The target is a DUF3581 domain-containing protein from Salinivibrio.

Target sequence: MKLEHYYTEQDGKLIFTRQQASDFAKRIAGDFNPIHDTDASRFCVPGDLLLSILLAKTGISEQIEIQFNGMISANTPLSIIETDDGVTVVDDNQKLYLTMTRHGQTRHDKALATEIAEHYVQFSGKNFPHIMVPLMREQQMMINTERPLVMYEKMSLAFDDLSINSADVALSDSVMQVSGKRGKVDLAFDFIVDGRRVGHGCKTMVASGLRPYCEEAIQNLVERFNARKQAYCATPATE

Starting minibinder sequence: SDDEEEIISIAIKLFLFYINGPDYFKNEEDKQKAIKFLKENGVDDAEYLLNNFDDYSDSHPSVEILEDLLDEYLIDLQM

Structure prediction before any mutation:
Amino acid sequence: MKLEHYYTEQDGKLIFTRQQASDFAKRIAGDFNPIHDTDASRFCVPGDLLLSILLAKTGISEQIEIQFNGMISANTPLSIIETDDGVTVVDDNQKLYLTMTRHGQTRHDKALATEIAEHYVQFSGKNFPHIMVPLMREQQMMINTERPLVMYEKMSLAFDDLSINSADVALSDSVMQVSGKRGKVDLAFDFIVDGRRVGHGCKTMVASGLRPYCEEAIQNLVERFNARKQAYCATPATE
Amino acid sequence: SDDEEEIISIAIKLFLFYINGPDYFKNEEDKQKAIKFLKENGVDDAEYLLNNFDDYSDSHPSVEILEDLLDEYLIDLQM
Repeated sequence: MKLEHYYTEQDGKLIFTRQQASDFAKRIAGDFNPIHDTDASRFCVPGDLLLSILLAKTGISEQIEIQFNGMISANTPLSIIETDDGVTVVDDNQKLYLTMTRHGQTRHDKALATEIAEHYVQFSGKNFPHIMVPLMREQQMMINTERPLVMYEKMSLAFDDLSINSADVALSDSVMQVSGKRGKVDLAFDFIVDGRRVGHGCKTMVASGLRPYCEEAIQNLVERFNARKQAYCATPATE
Repeated sequence: SDDEEEIISIAIKLFLFYINGPDYFKNEEDKQKAIKFLKENGVDDAEYLLNNFDDYSDSHPSVEILEDLLDEYLIDLQM
């Protein structure tokens, strides 16, 4: 991917337009969540877009932990603050959006970082419906299919070997835990090169407003998601 | 606006508290902002709620108000 197409730098600050963030979600991640439509009332920049840029700009360490601390609005100037302890992303009011901690050796290779980020983002964008629907069916609880409340909380990466040029990403385990109307989803994944695991990670999403599982409501949501994906893919790509 | 962005920031922290439990708030300033926000919105026992959340049932009126506030301010999050 050409990551530079999905953000703007101005006066040393990172800025996302609605179009840049929407195009990343749809073209790179395959994520057709309406929150990433350019006309969404509650537009949100994908956390994976900011993650991708941080890896490209600050490198890949053997162990990385990321907390998503806030929802990124379009056109908000962001500062990337790198210290010995890690990386934070803040706005001009010092509101915190992302915290990254790092351990071990760091490889500063933009090409590698871009490859890893693209494969991760393509994995992460496919979580719904393929991974999420079976988890909800097993728990007999589901998100609100009309007004979902699901948030990307945190993720971690660990590499046994960074002497690589790329890696595929594959799900290794998935768990949903339900308490009342609350849900927590942990997705474990592996980094794979030529059939060998070279690293692993975990993605945590949190949900509220859970209700008893209804197959008809879930199938309607899945159908709407697939229709949006099909309509987007049928539209000629812009140059 | 700045006020709307601050309310959303408080709501995100309350959501993470709602999921992770009473020891979630890392600093007292954030906790006091959350208490004020909850009290202003009809949760009179906000401080007790934040300190003793594990004691509350899902049907408790204060928990239901919290859930309604999260829905009001944090709809359509990323998946």

All structures and effects on binding described here are computed, not measured, and may be mistaken.

## Design 1: D58A

The change D58A, in a binder loop, scores below the starting sequence, which remains the template for the next design. D58 forms a salt bridge with target R182, and alanine has no charge with which to replace it. The variant cannot be placed reliably on the target, so the lost charge pair is only a likely explanation.

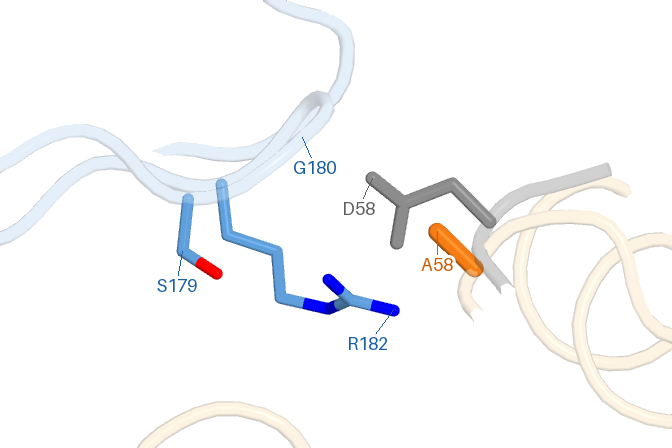
D58A beside target S179, G180 and R182, with the old side chain in gray, the new one in orange and target residues in blue. In every panel, a dashed line is a polar contact in that particular model; only those that persist from model to model count as bonds in the text.

## Design 2: L74F

With L74F in binder helix 4, the design falls below the template and is set aside. L74 rests against target L149. Phenylalanine is also hydrophobic, but its larger, flat ring may fit poorly where leucine sits. The modelled complex is too uncertain to confirm this.

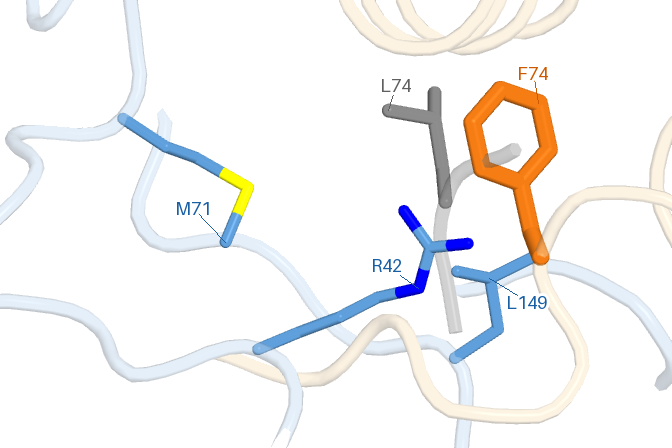
L74F with target R42, M71 and L149.

## Design 3: I75G

I75G, in the loop after binder helix 4, scores above the template and is carried forward. I75 lies against target R147, whereas G75 makes a backbone hydrogen bond to target R42. Binder D71 now engages R147 through a salt bridge and a backbone hydrogen bond, although binder N20 loses its hydrogen bond to target K184. Removing the branched side chain appears to free the arginine for a charged partner that suits it better.

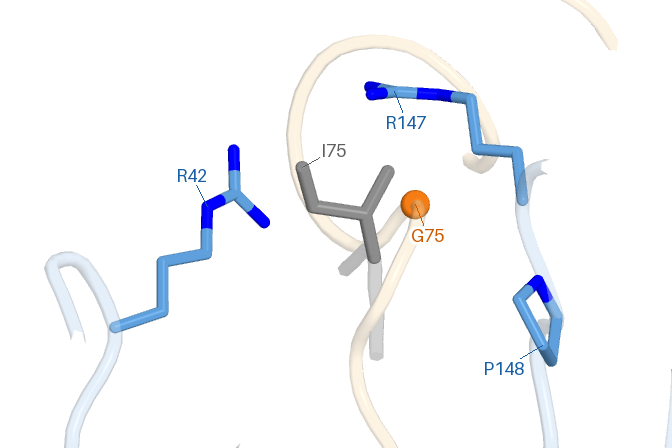
I75G near target R42, R147 and P148.

## Design 4: Y18R

Y18R in binder helix 1 scores far below the template, so the tyrosine stays. Y18 lies along target R182 and makes a backbone hydrogen bond with it. R18 still touches that residue and gains a hydrogen bond to target S208, but it brings a positive charge close to R182. Binder E67 also trades its salt bridge with target K181 for a hydrogen bond to S208. Repulsion and the lost charge pair probably both contribute.

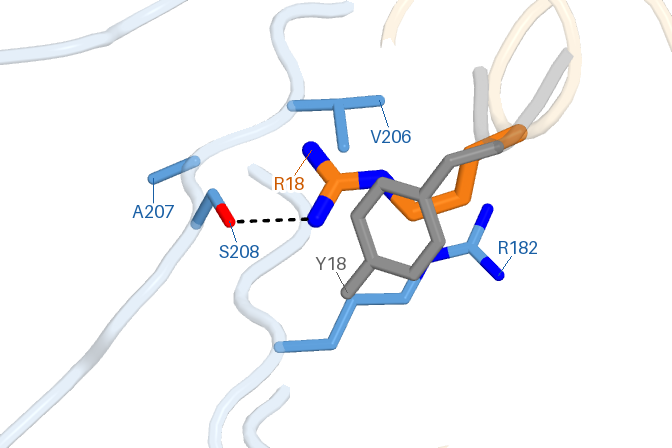
Y18R with target R182, V206, A207 and S208, the old binder superimposed on the new pose.

## Design 5: D71G

Introducing D71G into binder helix 4 drops the score far below that of the template, and the change is discarded. G71 keeps the backbone hydrogen bond to target R147 but cannot form the salt bridge. This suggests that the carboxylate matters, although glycine may also weaken the helix.

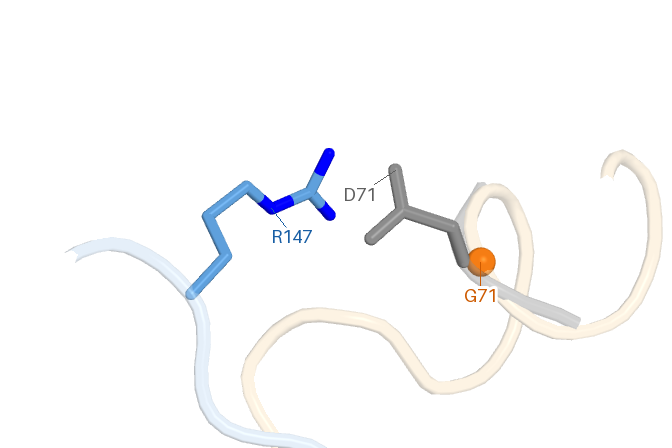
D71G beside target R147.

## Design 6: Q78V

Q78V, in the binder's C-terminal loop, scores about level with the template and is not adopted. Q78 contacts target P148. V78 also reaches target N33 and V150 and makes a backbone hydrogen bond to N33. Nearby, binder L74 gains a backbone hydrogen bond to target R42, and binder L77 meets target L149. The added contacts bring no clear benefit, for reasons the structure does not reveal.

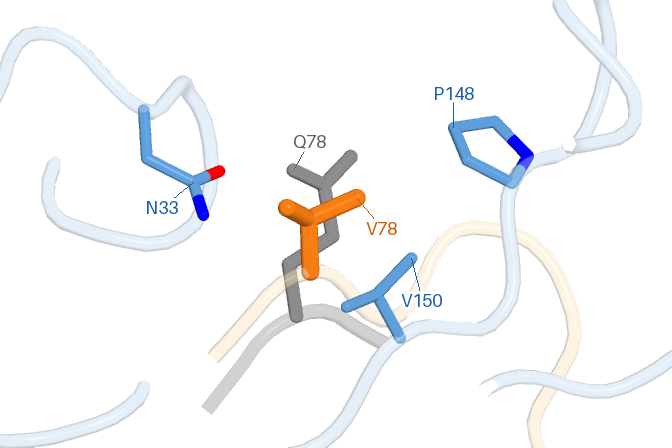
Q78V with target N33, P148 and V150.

## Design 7: E67L

The design carrying E67L in binder helix 4 scores far below the template, which is retained. E67 forms a salt bridge with target K181, while leucine only grazes that lysine. A new hydrogen bond from binder D58 to the K181 backbone evidently does not compensate. The position seems to need a negative charge more than a hydrophobic surface.

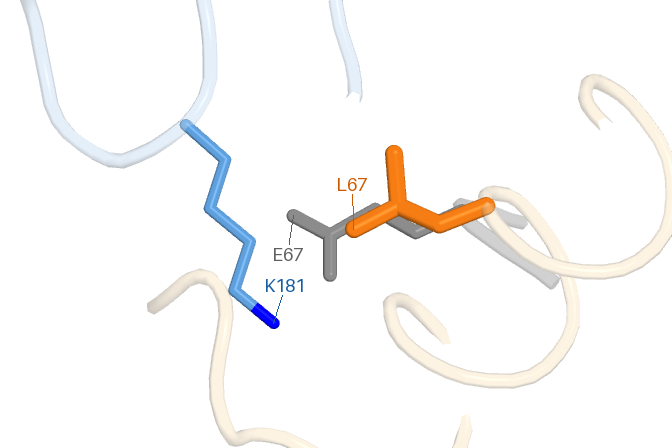
E67L beside target K181.

## Design 8: G75L

G75L, in the loop following binder helix 4, scores below the template, and glycine is kept. Like the original isoleucine, L75 leans on target R147. The backbone hydrogen bond from position 75 to target R42 disappears, as do the salt bridge and backbone hydrogen bond between binder D71 and R147. Both bulky aliphatic residues thus appear to compete with D71 for the arginine.

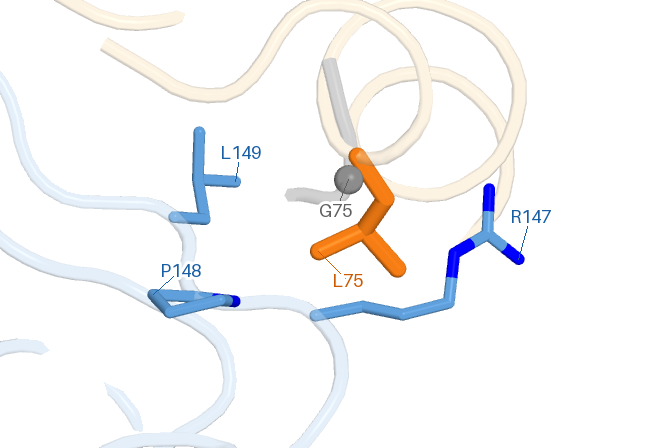
G75L near target R147, P148 and L149.

## Design 9: Q78F

Q78F in the binder's C-terminal loop lifts the score above the template, and this design takes its place. Where glutamine touches only target P148, F78 contacts target N33, F128, I143, P148 and V150, with a backbone hydrogen bond to N33. Binder L77 gains contact with target L149, and binder M79 with target I35 and C44, while binder D76 no longer rests on target R147.

Valine at position 78 also reaches N33 and V150 without improving the score. The gain therefore plausibly comes from the larger aromatic ring extending to the hydrophobic F128 and I143, perhaps helped by the new M79 contacts.

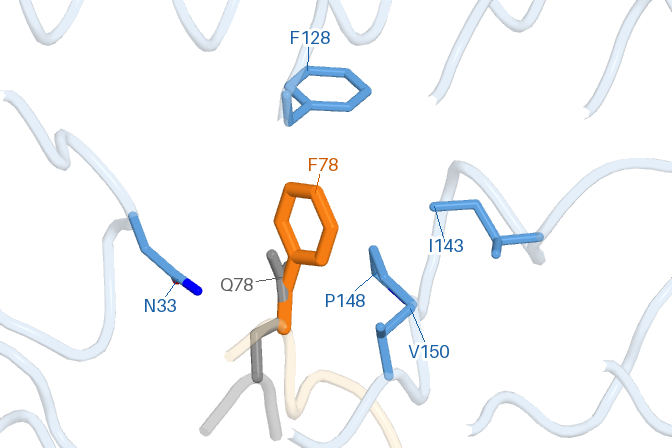
Q78F among target N33, F128, I143, P148 and V150.

## Design 10: I19K

With I19K in binder helix 1, the design scores far below the template and is dropped. I19 sits against target R182 and V206. Lysine would put a positive charge next to both an arginine and a nonpolar valine, which is probably unfavorable. No dependable binding arrangement is predicted for the variant, so its contacts are unknown.

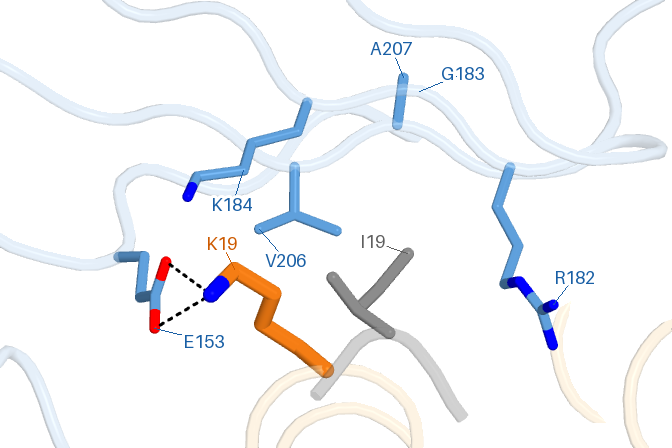
I19K with target E153, R182, G183, K184, V206 and A207.

## Design 11: I12M

I12M in binder helix 1 leaves the score essentially unchanged, and the template keeps isoleucine. Both side chains cover target G70, M71 and M151, and methionine also reaches target N69. Binder D2 gains a hydrogen bond to target N93, and binder E5 a backbone hydrogen bond to target K95. However, E5 approaches the like-charged target D91, and binder M79 loses contact with target I35 and C44. These gains and losses may cancel.

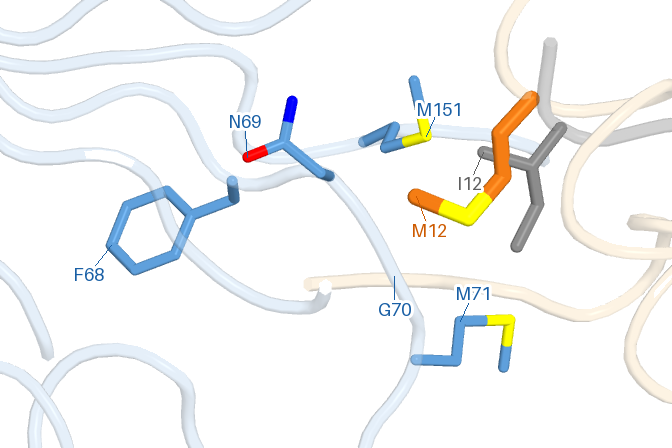
I12M near target F68, N69, G70, M71 and M151.

## Design 12: L77W

L77W, in the binder's C-terminal loop, scores below the template and is not retained. L77 contacts target M71 and L149, and its backbone pairs with that of target P148 and V150. Tryptophan preserves the pairing and the M71 contact but exchanges L149 for target I35 and R42. Binder M79 meanwhile loses target I35 and C44, suggesting that the large ring displaces it. Restored contacts of binder N20 with target K184 and binder D76 with target R147 do not make up the difference.

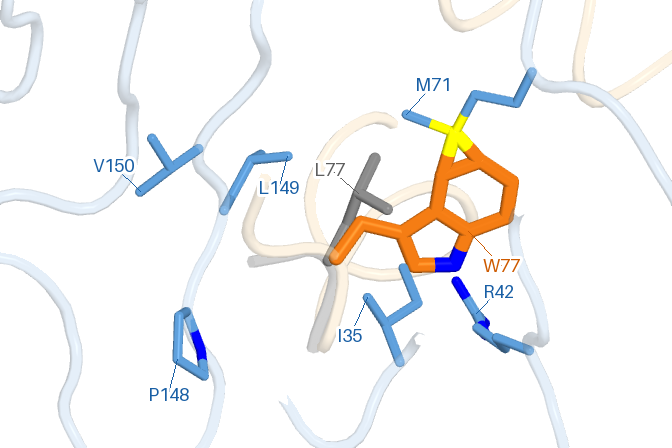
L77W with target I35, R42, M71, P148, L149 and V150.

## Design 13: L16A

The change L16A in binder helix 1 puts the score far below the template's, so leucine remains. L16 lies against target M151 and E153, both in a strand, whereas alanine makes no persistent contact with the target. A methyl group is probably too short to bridge the gap between the helix and this surface.

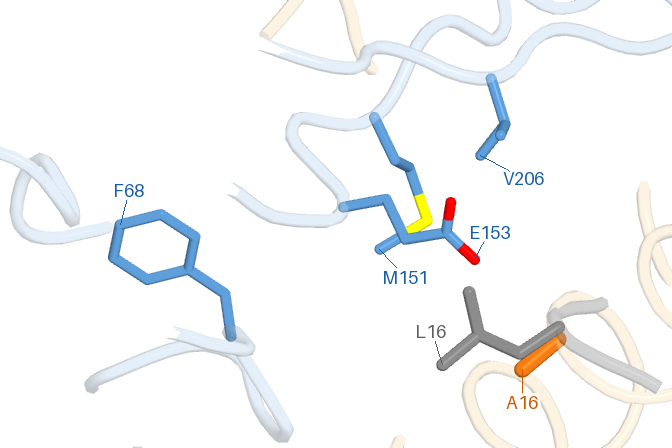
L16A near target F68, M151, E153 and V206.

## Design 14: M79Q

M79Q, at the binder's C-terminus, scores above the template and is adopted. Glutamine keeps methionine's contacts with target I35 and M151 and its backbone pairing with target V150. It gives up target C44 but now touches target Y152 and forms a hydrogen bond to its backbone. Binder D76 also gains packing and a salt bridge with target R147, and binder F78 reaches target L221. An amide can satisfy a backbone polar group that methionine serves poorly, which may explain the gain together with these neighboring contacts.

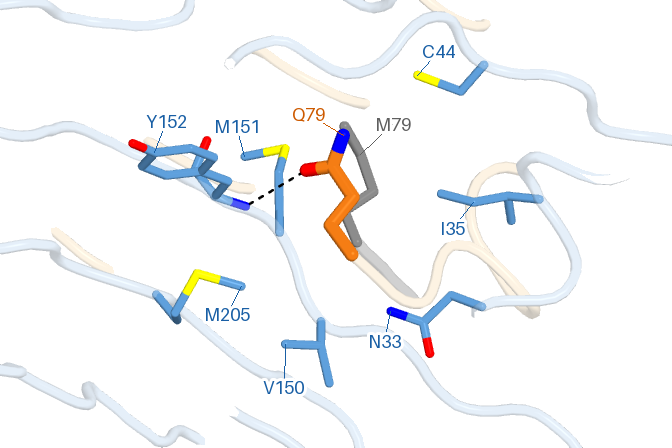
M79Q among target N33, I35, C44, V150, M151, Y152 and M205.

## Design 15: L74D

L74D in binder helix 4 scores far below the template and is rejected. Aspartate would replace leucine's nonpolar contact with target L149 by a charge that is costly to remove from water. This is an inference, since the variant's placement is uncertain. Together with L74F, the result suggests that both shape and hydrophobicity matter here.

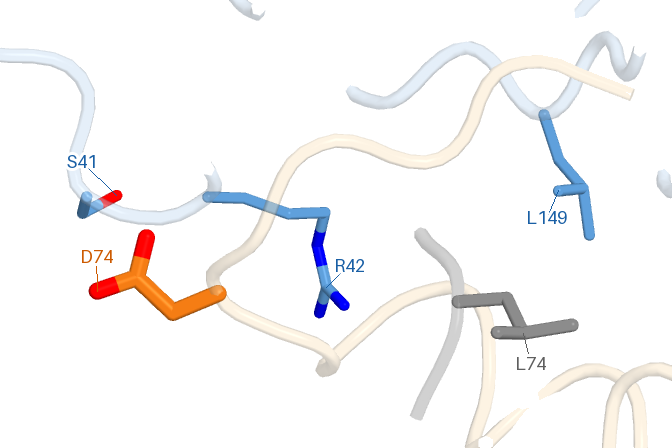
L74D with target S41, R42 and L149, the variant superimposed on the earlier design's pose.

## Resulting design and target preferences

The best design combines I75G, Q78F and M79Q. It scores far above the starting sequence, and its interface is predicted with confidence.

Final sequence: SDDEEEIISIAIKLFLFYINGPDYFKNEEDKQKAIKFLKENGVDDAEYLLNNFDDYSDSHPSVEILEDLLDEYLGDLFQ

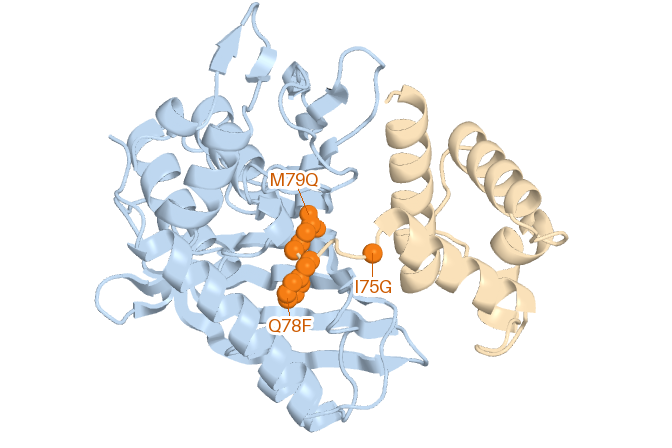
The whole final complex, with the target in pale blue, the binder in pale orange and side chains that differ from the start as orange spheres.

The predictions favor a hydrophobic face on binder helix 1, where I12, F15, L16 and I19 cover the target surface around M71, L149, M151 and V206. Position 12 accepts methionine, but alanine at 16 and lysine at 19 are strongly disfavored. The role of F15 is inferred from its contacts alone. On helix 4, position 74 does better with leucine against target L149 than with phenylalanine or aspartate.

The predictions also favor acidic partners for the target's basic residues: binder D58 for R182, E67 for K181, and D71, joined by D76, for R147. Glycine at binder position 75 appears to leave room for the D71 pairing. Changes to avoid are removing the charge at 58, 67 or 71, placing a bulky aliphatic residue at 75, and putting a positive charge at 18 or 19, near target R182.

At the binder's C-terminus, the favored arrangement pairs the backbone with target P148 and V150. It has leucine rather than tryptophan at 77, an aromatic ring at 78 that reaches target F128 and I143, and a glutamine at 79 that can hydrogen bond to the backbone of target Y152.